A phenylalanine, surrounded by aliphatic side chains and a rim of acidic ones, marked the site on centrin 3 from Echinococcus where an 87-residue helical minibinder was placed. All structures and outcomes here came from computational prediction, and none from the laboratory.

Target: MSGNTVLKPAMSNLSPAQMQEISEAFALFDNDKDNRLSPYEFKVALVALGFELKPTEISELLQSVDLTADDKIAFRDFFSIVKKLIQERDPITEIVQAFKLFDEESSGKISYRTLKKIAKELGENLSDDELHVMIDEFDRDGDRSISLEEFMNILSE

Starting binder: SEEKVEKAIEKIEELDEKRLVKLKKRLVKKYAKEGASENVIEIAFLFLKALSKEVLKYLIKLLKDAADDDDDELDKKIKKILAKLAQ

Computed backbone of the complex, before any changes:
């Protein structure tokens, strides 16, 4: 019943299971039990949650928050950062993976021919007129293909 | 006649709904064995559904434009579209 709003506000809310996982990672590395993480503990907690960030990305995240008086990261800021990372990673990563199902040759585009081939494999025999209708509505640069950007635009509606 | 076209459109929309259910099942069958997650497959389905909606609009427009054709020509167009959607 759900499912057609992957890019919409519903993805801005974390599930109870996700919130539990974040809390557990924070608590695991909060060695002093002061509800704060050192910058090192912050990095390790992110790794424990499965994020592989470059040192520059971690530095940028640390600069984005007001550290506590003892130069640590409060739970509220940790939670906000992880929430943002999950939101940015999950929708985009899954959309790119879905696009790659159709872009079998890794051309960066879903061509007229590719769409016809995949539709036939799914039991749909599309006429040339039907293919043109499908692609022309969403093809903004006139190259008779659907780019990743256009793919994302279709899904955000 | 317009009444015949309107009845055909109702049937077309009914068959399209069933066709989309079959399409989703086939998409799951094809891509789950290739390791695609449930969310990835849902996204792929939403994409195809959006494209299919434009084809449906096109087919409906063809019938509306043909409303003044003689009954035999209109019947042929209706039958062809319905057979396509029922496959």
């Amino acid at each position: 019943m759900s499912g057609n709003t992957v890019l919409k506000p519903a993805m801005s809310n974390l599930s109870p299971a996700q919130m539990q996982e974040i809390s557990e990672a924070f608590a695991l590395f909060d060695n002093d039990k002061d509800n704060r993480l050192s910058p090192y503990e912050f990095k390790v907690a992110l790794v424990a949650l499965g994020f592989e960030l470059k040192p520059t990305e971690i530095s940028e995240l640390l600069q984005s928050v007001d550290l506590t008086a003892d130069d640590k990261i409060a739970f509220r800021d940790f939670f906000s950062i992880v929430k943002k990372l999950i939101q940015e990673r999950d929708p985009i990563t899954e959309i790119v993976q879905a696009f790659k199902l159709f872009d079998e040759e890794s051309s960066g585009k879903i061509s007229y021919r590719t769409l016809k081939k995949i539709a036939k494999e799914l039991g749909e025999n599309l006429s040339d007129d039907e293919l043109h209708v499908m692609i022309d509505e969403f093809d903004r640069d006139g190259d008779r293909s659907i780019s990743l950007e256009e793919f994302m635009n279709i899904l955000s509606e | 006649s317009e009444e015949k076209v309107e009845k055909a459109i109702e049937k077309i929309e009914e068959l399209d709904e069933k066709r989309l259910v079959k399409l989703k099942k086939r998409l799951v069958k094809k891509y789950a064995k290739e390791g695609a997650s449930e969310n990835v497959i849902e996204i792929a389905f939403l994409f195809l559904k959006a494209l299919s909606k434009e084809v449906l609009k096109y087919l409906i427009k063809l019938l509306k434009d043909a409303a003044d054709d003689d009954d035999d020509e209109l019947d042929k167009k209706i039958k062809k579209i319905l057979a396509k959607l029922a496959q």

That phenylalanine, the target's Phe102, faced binder helix 2, with helix 1 alongside. Below, substituted residues are the binder's and their contact partners are the target's. Each variant was built on and compared with the baseline, the best design up to then.

## Variant 1

A36I+I43L+F47H+L48V altered loop residue Ala36, against Leu101, and three helix 2 residues. Ile43 touched Glu94, Ile95, Ala98, Phe151 and Leu155; Phe47 touched Phe102, Ile110, Ile146, Phe151 and Ile154; Leu48 touched Phe102. The variant was expected to bind far less avidly than the baseline. No reliable pose emerged, perhaps because polar histidine suited that hydrophobic pocket poorly.

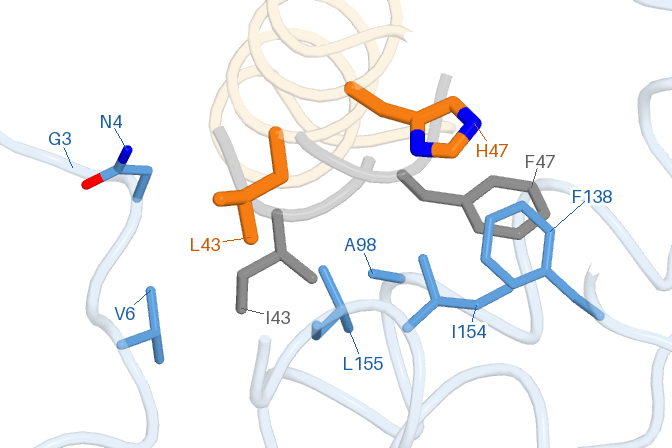
F47H+I43L, overlaid on the earlier pose, near Ala98, Ile154 and Leu155, with old side chains gray, new ones orange and target residues blue. In every panel, a dashed line is a polar contact in that particular model; only those that persist from model to model count as bonds in the text.

## Variant 2

A36V+L46T changed Ala36, beside Leu101, and helix 2's Leu46, which grazed Leu155. The computed change in binding was negligible. Val36 kept Leu101 and Thr46 met Leu155, while binder Val40 lost Leu101. These peripheral positions seemed tolerant.

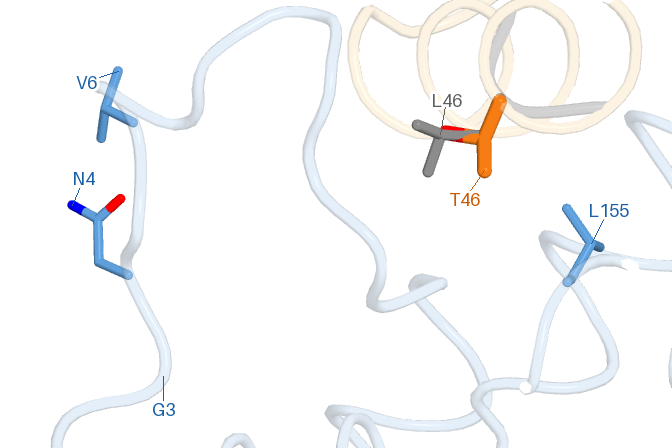
L46T beside target Leu155.

## Variant 3

R26E+L46D replaced helix 1's Arg26, which lay against Leu122 and hydrogen-bonded to its backbone, and Leu46, near Leu155. Engagement with the target was predicted to be preserved. Glu26 retained the packing and Asp46 only brushed Leu155, suggesting that the lost hydrogen bond mattered little.

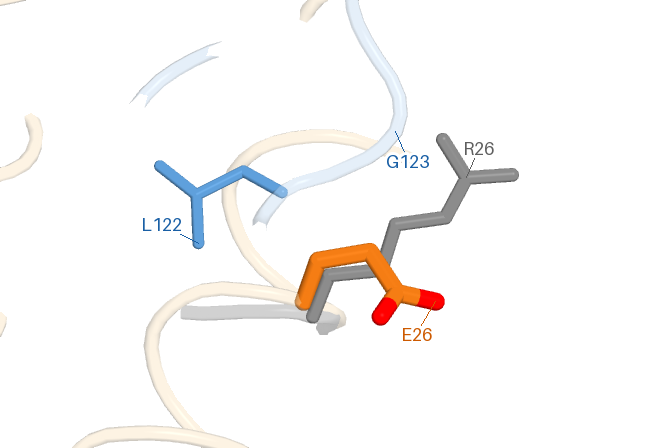
R26E beside target Leu122 and Gly123.

## Variant 4

Y31I+I43T+F47A+E54Y changed helix 1's Tyr31, on Leu101, the pocket residues Ile43 and Phe47, and helix 2's Glu54, against Glu137 and Phe138. This binder was expected to bind much less avidly. Ile31 and Tyr54 kept their partners, but Thr43 lost Glu94 and Phe151, and Ala47 reached only Phe151 and Leu155. The smaller side chains probably left the pocket underfilled.

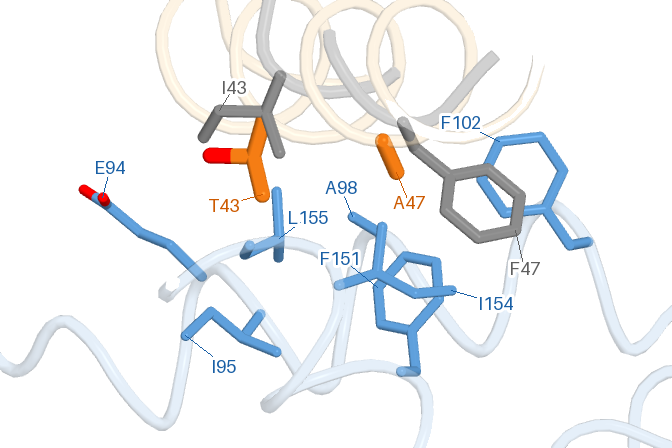
I43T+F47A among target Ile95, Ala98, Phe102 and Phe151.

## Variant 5

L23I+R26Q altered two helix 1 residues resting on Leu122. Predicted binding showed essentially no change. Ile23 shifted to Glu124, Gln26 touched Leu122 without the hydrogen bond, and binder Lys30 slipped off Leu122. This flank apparently allowed some rearrangement.

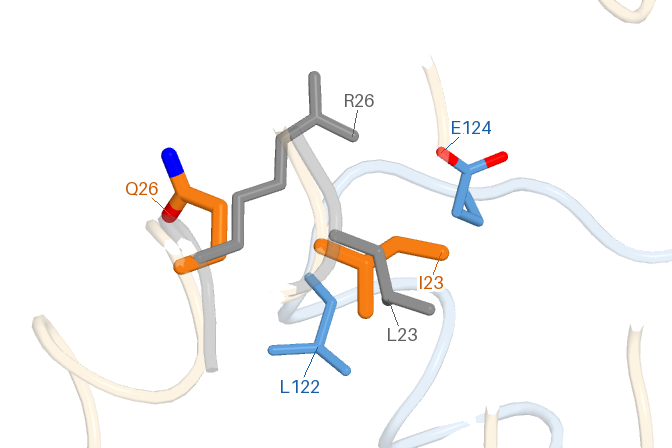
L23I+R26Q near target Leu122 and Glu124, with the old binder overlaid on the new pose.

## Variant 6

K24H+L46N replaced helix 1's Lys24, which had no consistent partner, and Leu46, at the edge of Leu155. Modelled engagement held steady. Neither newcomer gained a contact, as might be expected at the margins of an interface.

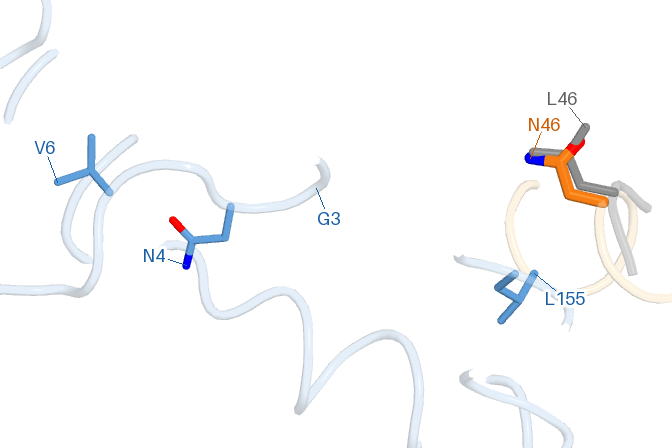
L46N beside target Leu155.

## Variant 7

Y31F+A50H+E54R+L59Y changed Tyr31, on Leu101, and three helix 2 residues: Ala50 skimmed Phe138 and Ile154, Glu54 sat near the like-charged Glu137, and Leu59 grazed Glu130. The variant was expected to bind more avidly and became the baseline.

Phe31 kept Leu101, His50 reached Ile154 and Glu157, and Tyr59 hydrogen-bonded to Glu130. Arg54 formed salt bridges with Glu137 and Glu157 and a hydrogen bond to the Met134 backbone. Turning repulsion into attraction plausibly helped, although no substitution was tested alone.

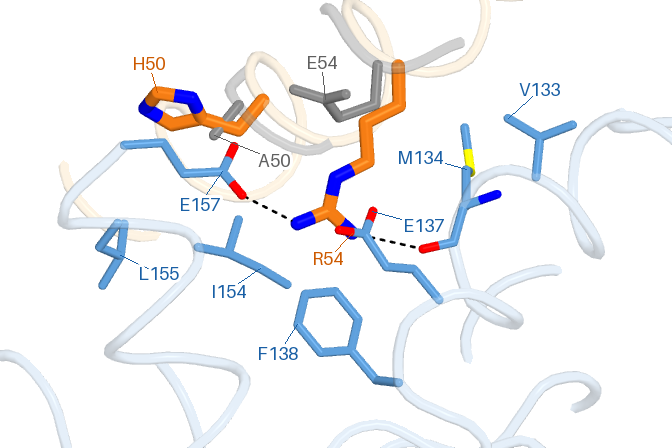
E54R+A50H near target Met134, Glu137, Ile154 and Glu157, with the old binder overlaid on the new pose.

## Variant 8

E38V+F47N replaced helix 2's Glu38, which lacked a stable partner, and Phe47, deep in the pocket. The computed change in binding was a decrease. Val38 merely brushed Glu52. Asn47 touched Phe151, Ile154 and Leu155 but lost Phe102, Ile110 and Ile146, so a small amide was probably a poor substitute for the ring.

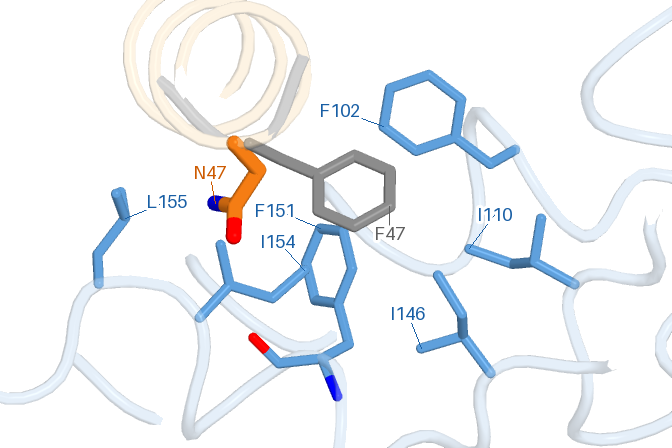
F47N among target Phe102, Ile110, Ile146 and Phe151.

## Variant 9

R26V+K30F+A36K+E38R changed Arg26 and Lys30, both on Leu122 with the lysine also paired to Glu121, along with Ala36, on Leu101, and the unpartnered Glu38. Engagement was predicted to be impaired. Val26 and Lys36 kept their packing and Arg38 made glancing contacts, while Phe30 scarcely reached Glu121. Losing the salt bridge may have contributed, as may binder Leu23 leaving Leu122.

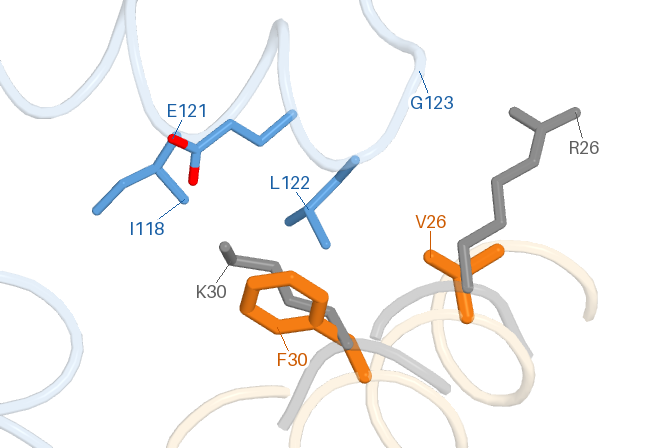
K30F+R26V near target Ile118, Glu121 and Leu122.

## Variant 10

F31L+I43E replaced Phe31, against Leu101, and Ile43, among Ile95, Ala98, Phe151 and Leu155. This binder was expected to bind less avidly. Leu31 kept Leu101. Glu43 found a salt bridge with Arg89, but sat near Glu94 and lost Ala98, Phe151 and Leu155. The ion pair probably could not repay the repulsion and lost packing.

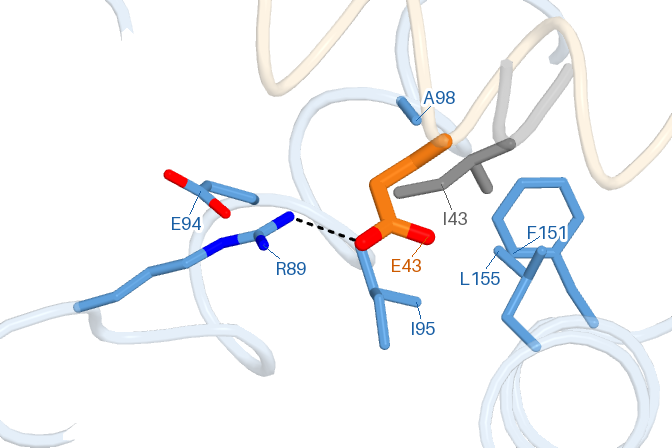
I43E near target Arg89, Glu94 and Ile95.

## Variant 11

I43K+A44L+Y58W+Y59K altered helix 2 at Ile43, in the pocket, Ala44, against Phe102, Tyr58, against Val133, and Tyr59, bonded to Glu130. Predicted binding showed a large decrease. The binder adopted another pose, with Lys43 at Glu130, Leu44 at Phe138, Trp58 at Gln97 and Lys59 at Glu94. Charge and added bulk on the buried face may have made the original fit untenable.

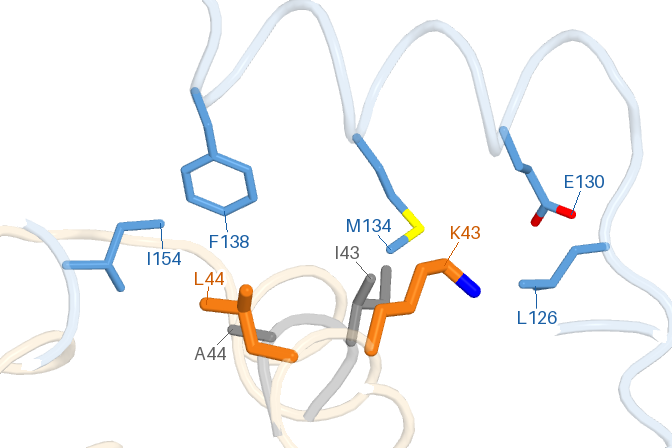
I43K+A44L near target Glu130, Met134 and Phe138, with the old binder overlaid on the new pose.

## Variant 12

R26K+S52I+Y58F+K84I changed Arg26, on Leu122, helix 2's Ser52, grazing Met134, Tyr58, on Val133, and helix 3's Lys84, which bonded to Glu130 and the Asn125 backbone. Modelled engagement weakened. Lys26 lost the backbone hydrogen bond, Ile52 and Phe58 kept their predecessors' contacts, and Ile84 had no lasting partner. Since position 26 had tolerated that loss before, the missing polar group at 84 seemed the likelier cause.

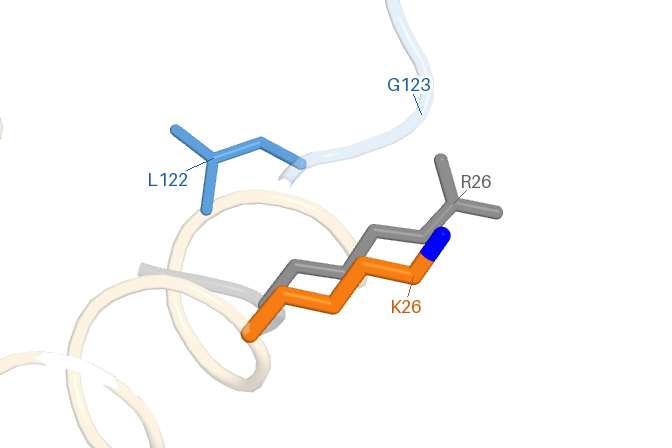
R26K beside target Leu122 and Gly123.

## Variant 13

A44G+K84Q replaced Ala44, against Phe102, and Lys84, at Asn125 and Glu130. The variant was expected to bind more avidly and was carried forward as the baseline.

Gln84 kept the Asn125 backbone bond and exchanged the Glu130 salt bridge for a hydrogen bond. Gly44 only skimmed Ala98 and Phe102, perhaps making room for binder Phe31, which now reached Phe102. Binder Lys30 and Arg54 gained salt bridges with Glu104 and Asp136, respectively. Either substitution could have been responsible.

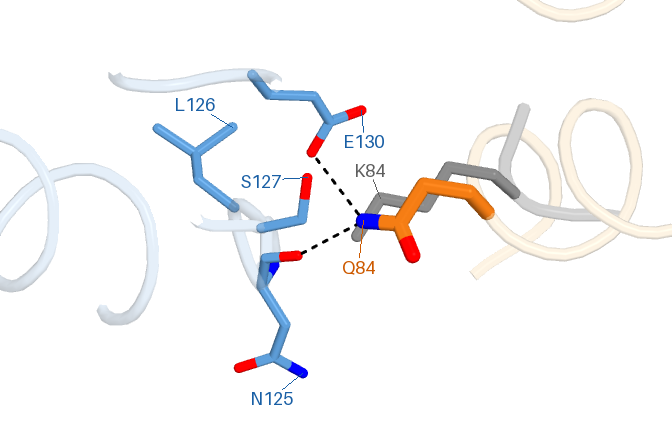
K84Q near target Asn125 and Glu130.

## Variant 14

G44A+S52F changed Gly44, close to Phe102, and Ser52, at the fringe of Met134. Computed binding was about unchanged, and the baseline stood. Ala44 regained Phe102 as binder Phe31 lost it, and Phe52 lay against Glu124, Leu126 and Met134. Gains and losses may have cancelled.

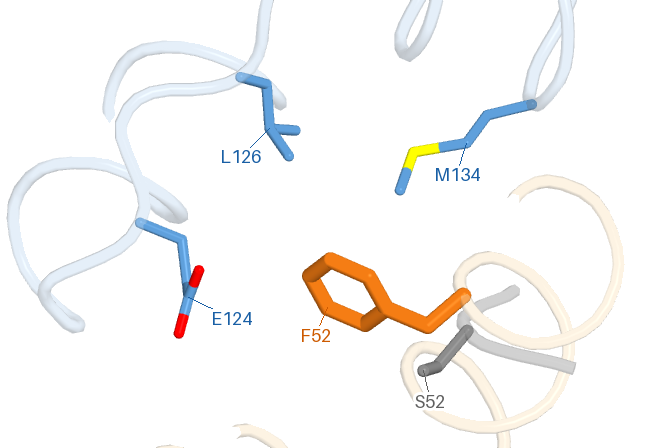
S52F among target Glu124, Leu126 and Met134.

## Variant 15

F31W+L51I replaced Phe31, on Leu101 and Phe102, and helix 2's Leu51, among Leu115, Met134, Ile146 and Ile154. Engagement was predicted to suffer. Trp31 added Ala98, but Ile51 lost Ile146, and binder Arg54 lost its bonds to Met134 and Asp136. A larger ring or a β-branched side chain may have disturbed the seating of the helices.

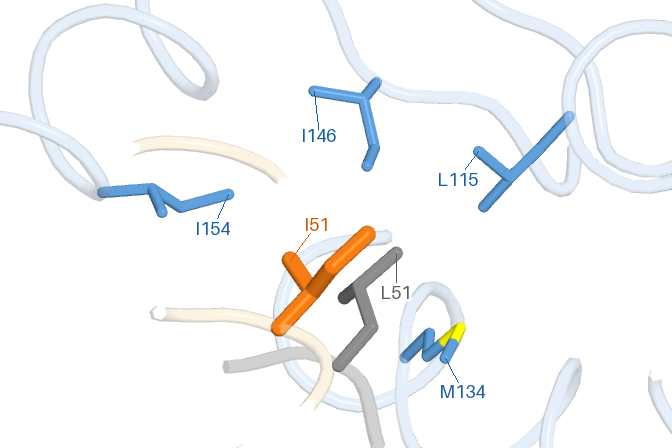
L51I among target Leu115, Met134, Ile146 and Ile154.

## Variant 16

I43V+L46F+F47Y+L48I altered the pocket residues Ile43 and Phe47, with Leu46, now against Leu155, and Leu48, against Phe102. This binder was expected to bind far less avidly. Phe46 and Ile48 kept their partners, but Val43 lost Glu94 and Phe151, and Tyr47 lost Ile110 and Ile146. The pocket possibly had no place for a hydroxyl.

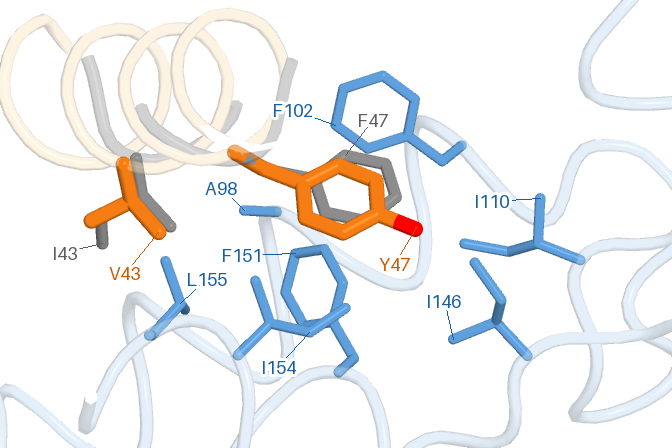
F47Y+I43V near target Phe102, Ile110, Ile146 and Phe151.

## Variant 17

R26K+R54A changed Arg26, on Leu122, and Arg54, which by then paired with Asp136, Glu150 and Glu157 and bonded to the Met134 backbone. The computed change in binding was a decrease. Lys26 kept only its packing, Ala54 touched only Glu137, and binder Leu51 lost Ile146 and Ile154. Removing the charge from this acidic patch was the likelier explanation.

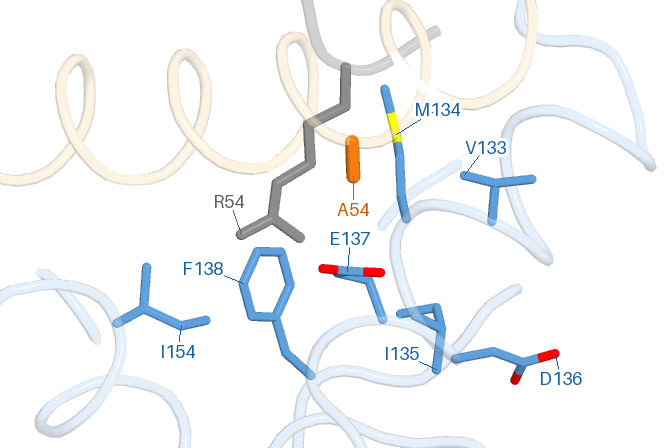
R54A near target Met134, Asp136 and Glu137.

## Variant 18

L23F+I43V replaced Leu23, against Leu122, and Ile43, in the pocket. Engagement was predicted to be impaired. Phe23 moved to Glu124, and Val43 kept its hydrophobic partners but lost Glu94. Binder Leu51 also lost Ile146. The shorter valine may have fitted more loosely, though these modest shifts did not settle the cause.

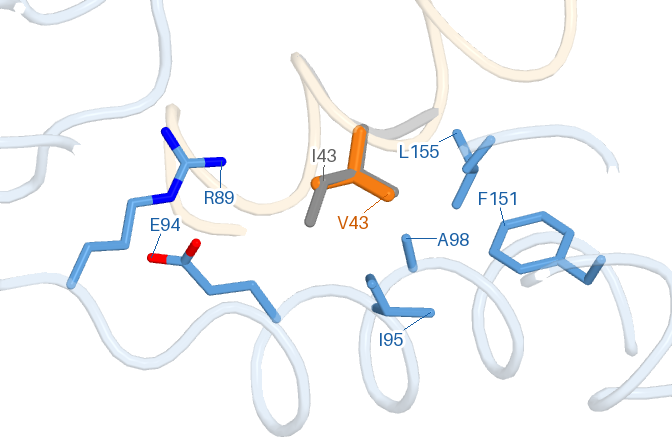
I43V near target Glu94, Ile95, Ala98 and Phe151, with the old binder overlaid on the new pose.

## What the target wants

The best design was variant 13, which carried Y31F+A44G+A50H+E54R+L59Y+K84Q. It had a confidently modelled interface and was predicted to bind better than the starting design.

Final binder: SEEKVEKAIEKIEELDEKRLVKLKKRLVKKFAKEGASENVIEIGFLFLKHLSKRVLKYYIKLLKDAADDDDDELDKKIKKILAQLAQ

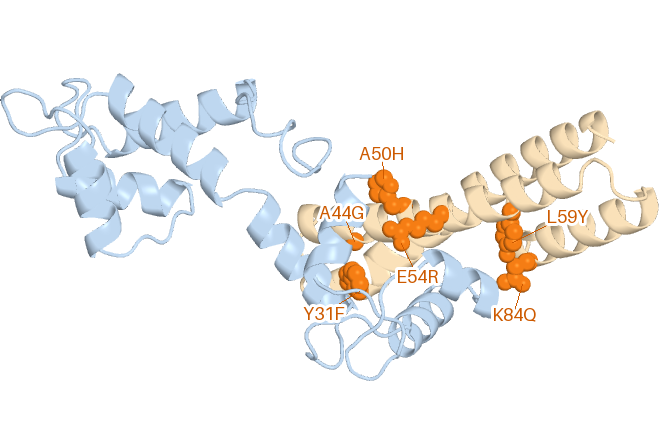
The final complex, with the target pale blue, the binder pale orange and side chains differing from the start as orange spheres.

The predictions favored a closely fitted hydrophobic core on binder helix 2: Ile43, Phe47 and Leu51, with a small residue at 44 and support from Leu48 and helix 1's Phe31. Every variant altering 43, 47 or 51 fared worse, even with conservative replacements, although each also carried other substitutions.

Around that core, they favored partners for the target's acidic rim: binder Arg54 for the Asp136, Glu150 and Glu157 patch, Lys30 for Glu104 and Glu121, and hydrogen-bonding side chains such as Tyr59 and Gln84 for Glu130. Binder positions 26 and 46 tolerated polar and even acidic replacements. The predictions argued against charge, polarity or cavities in the core, and against stripping the polar groups from binder positions 30, 54 and 84.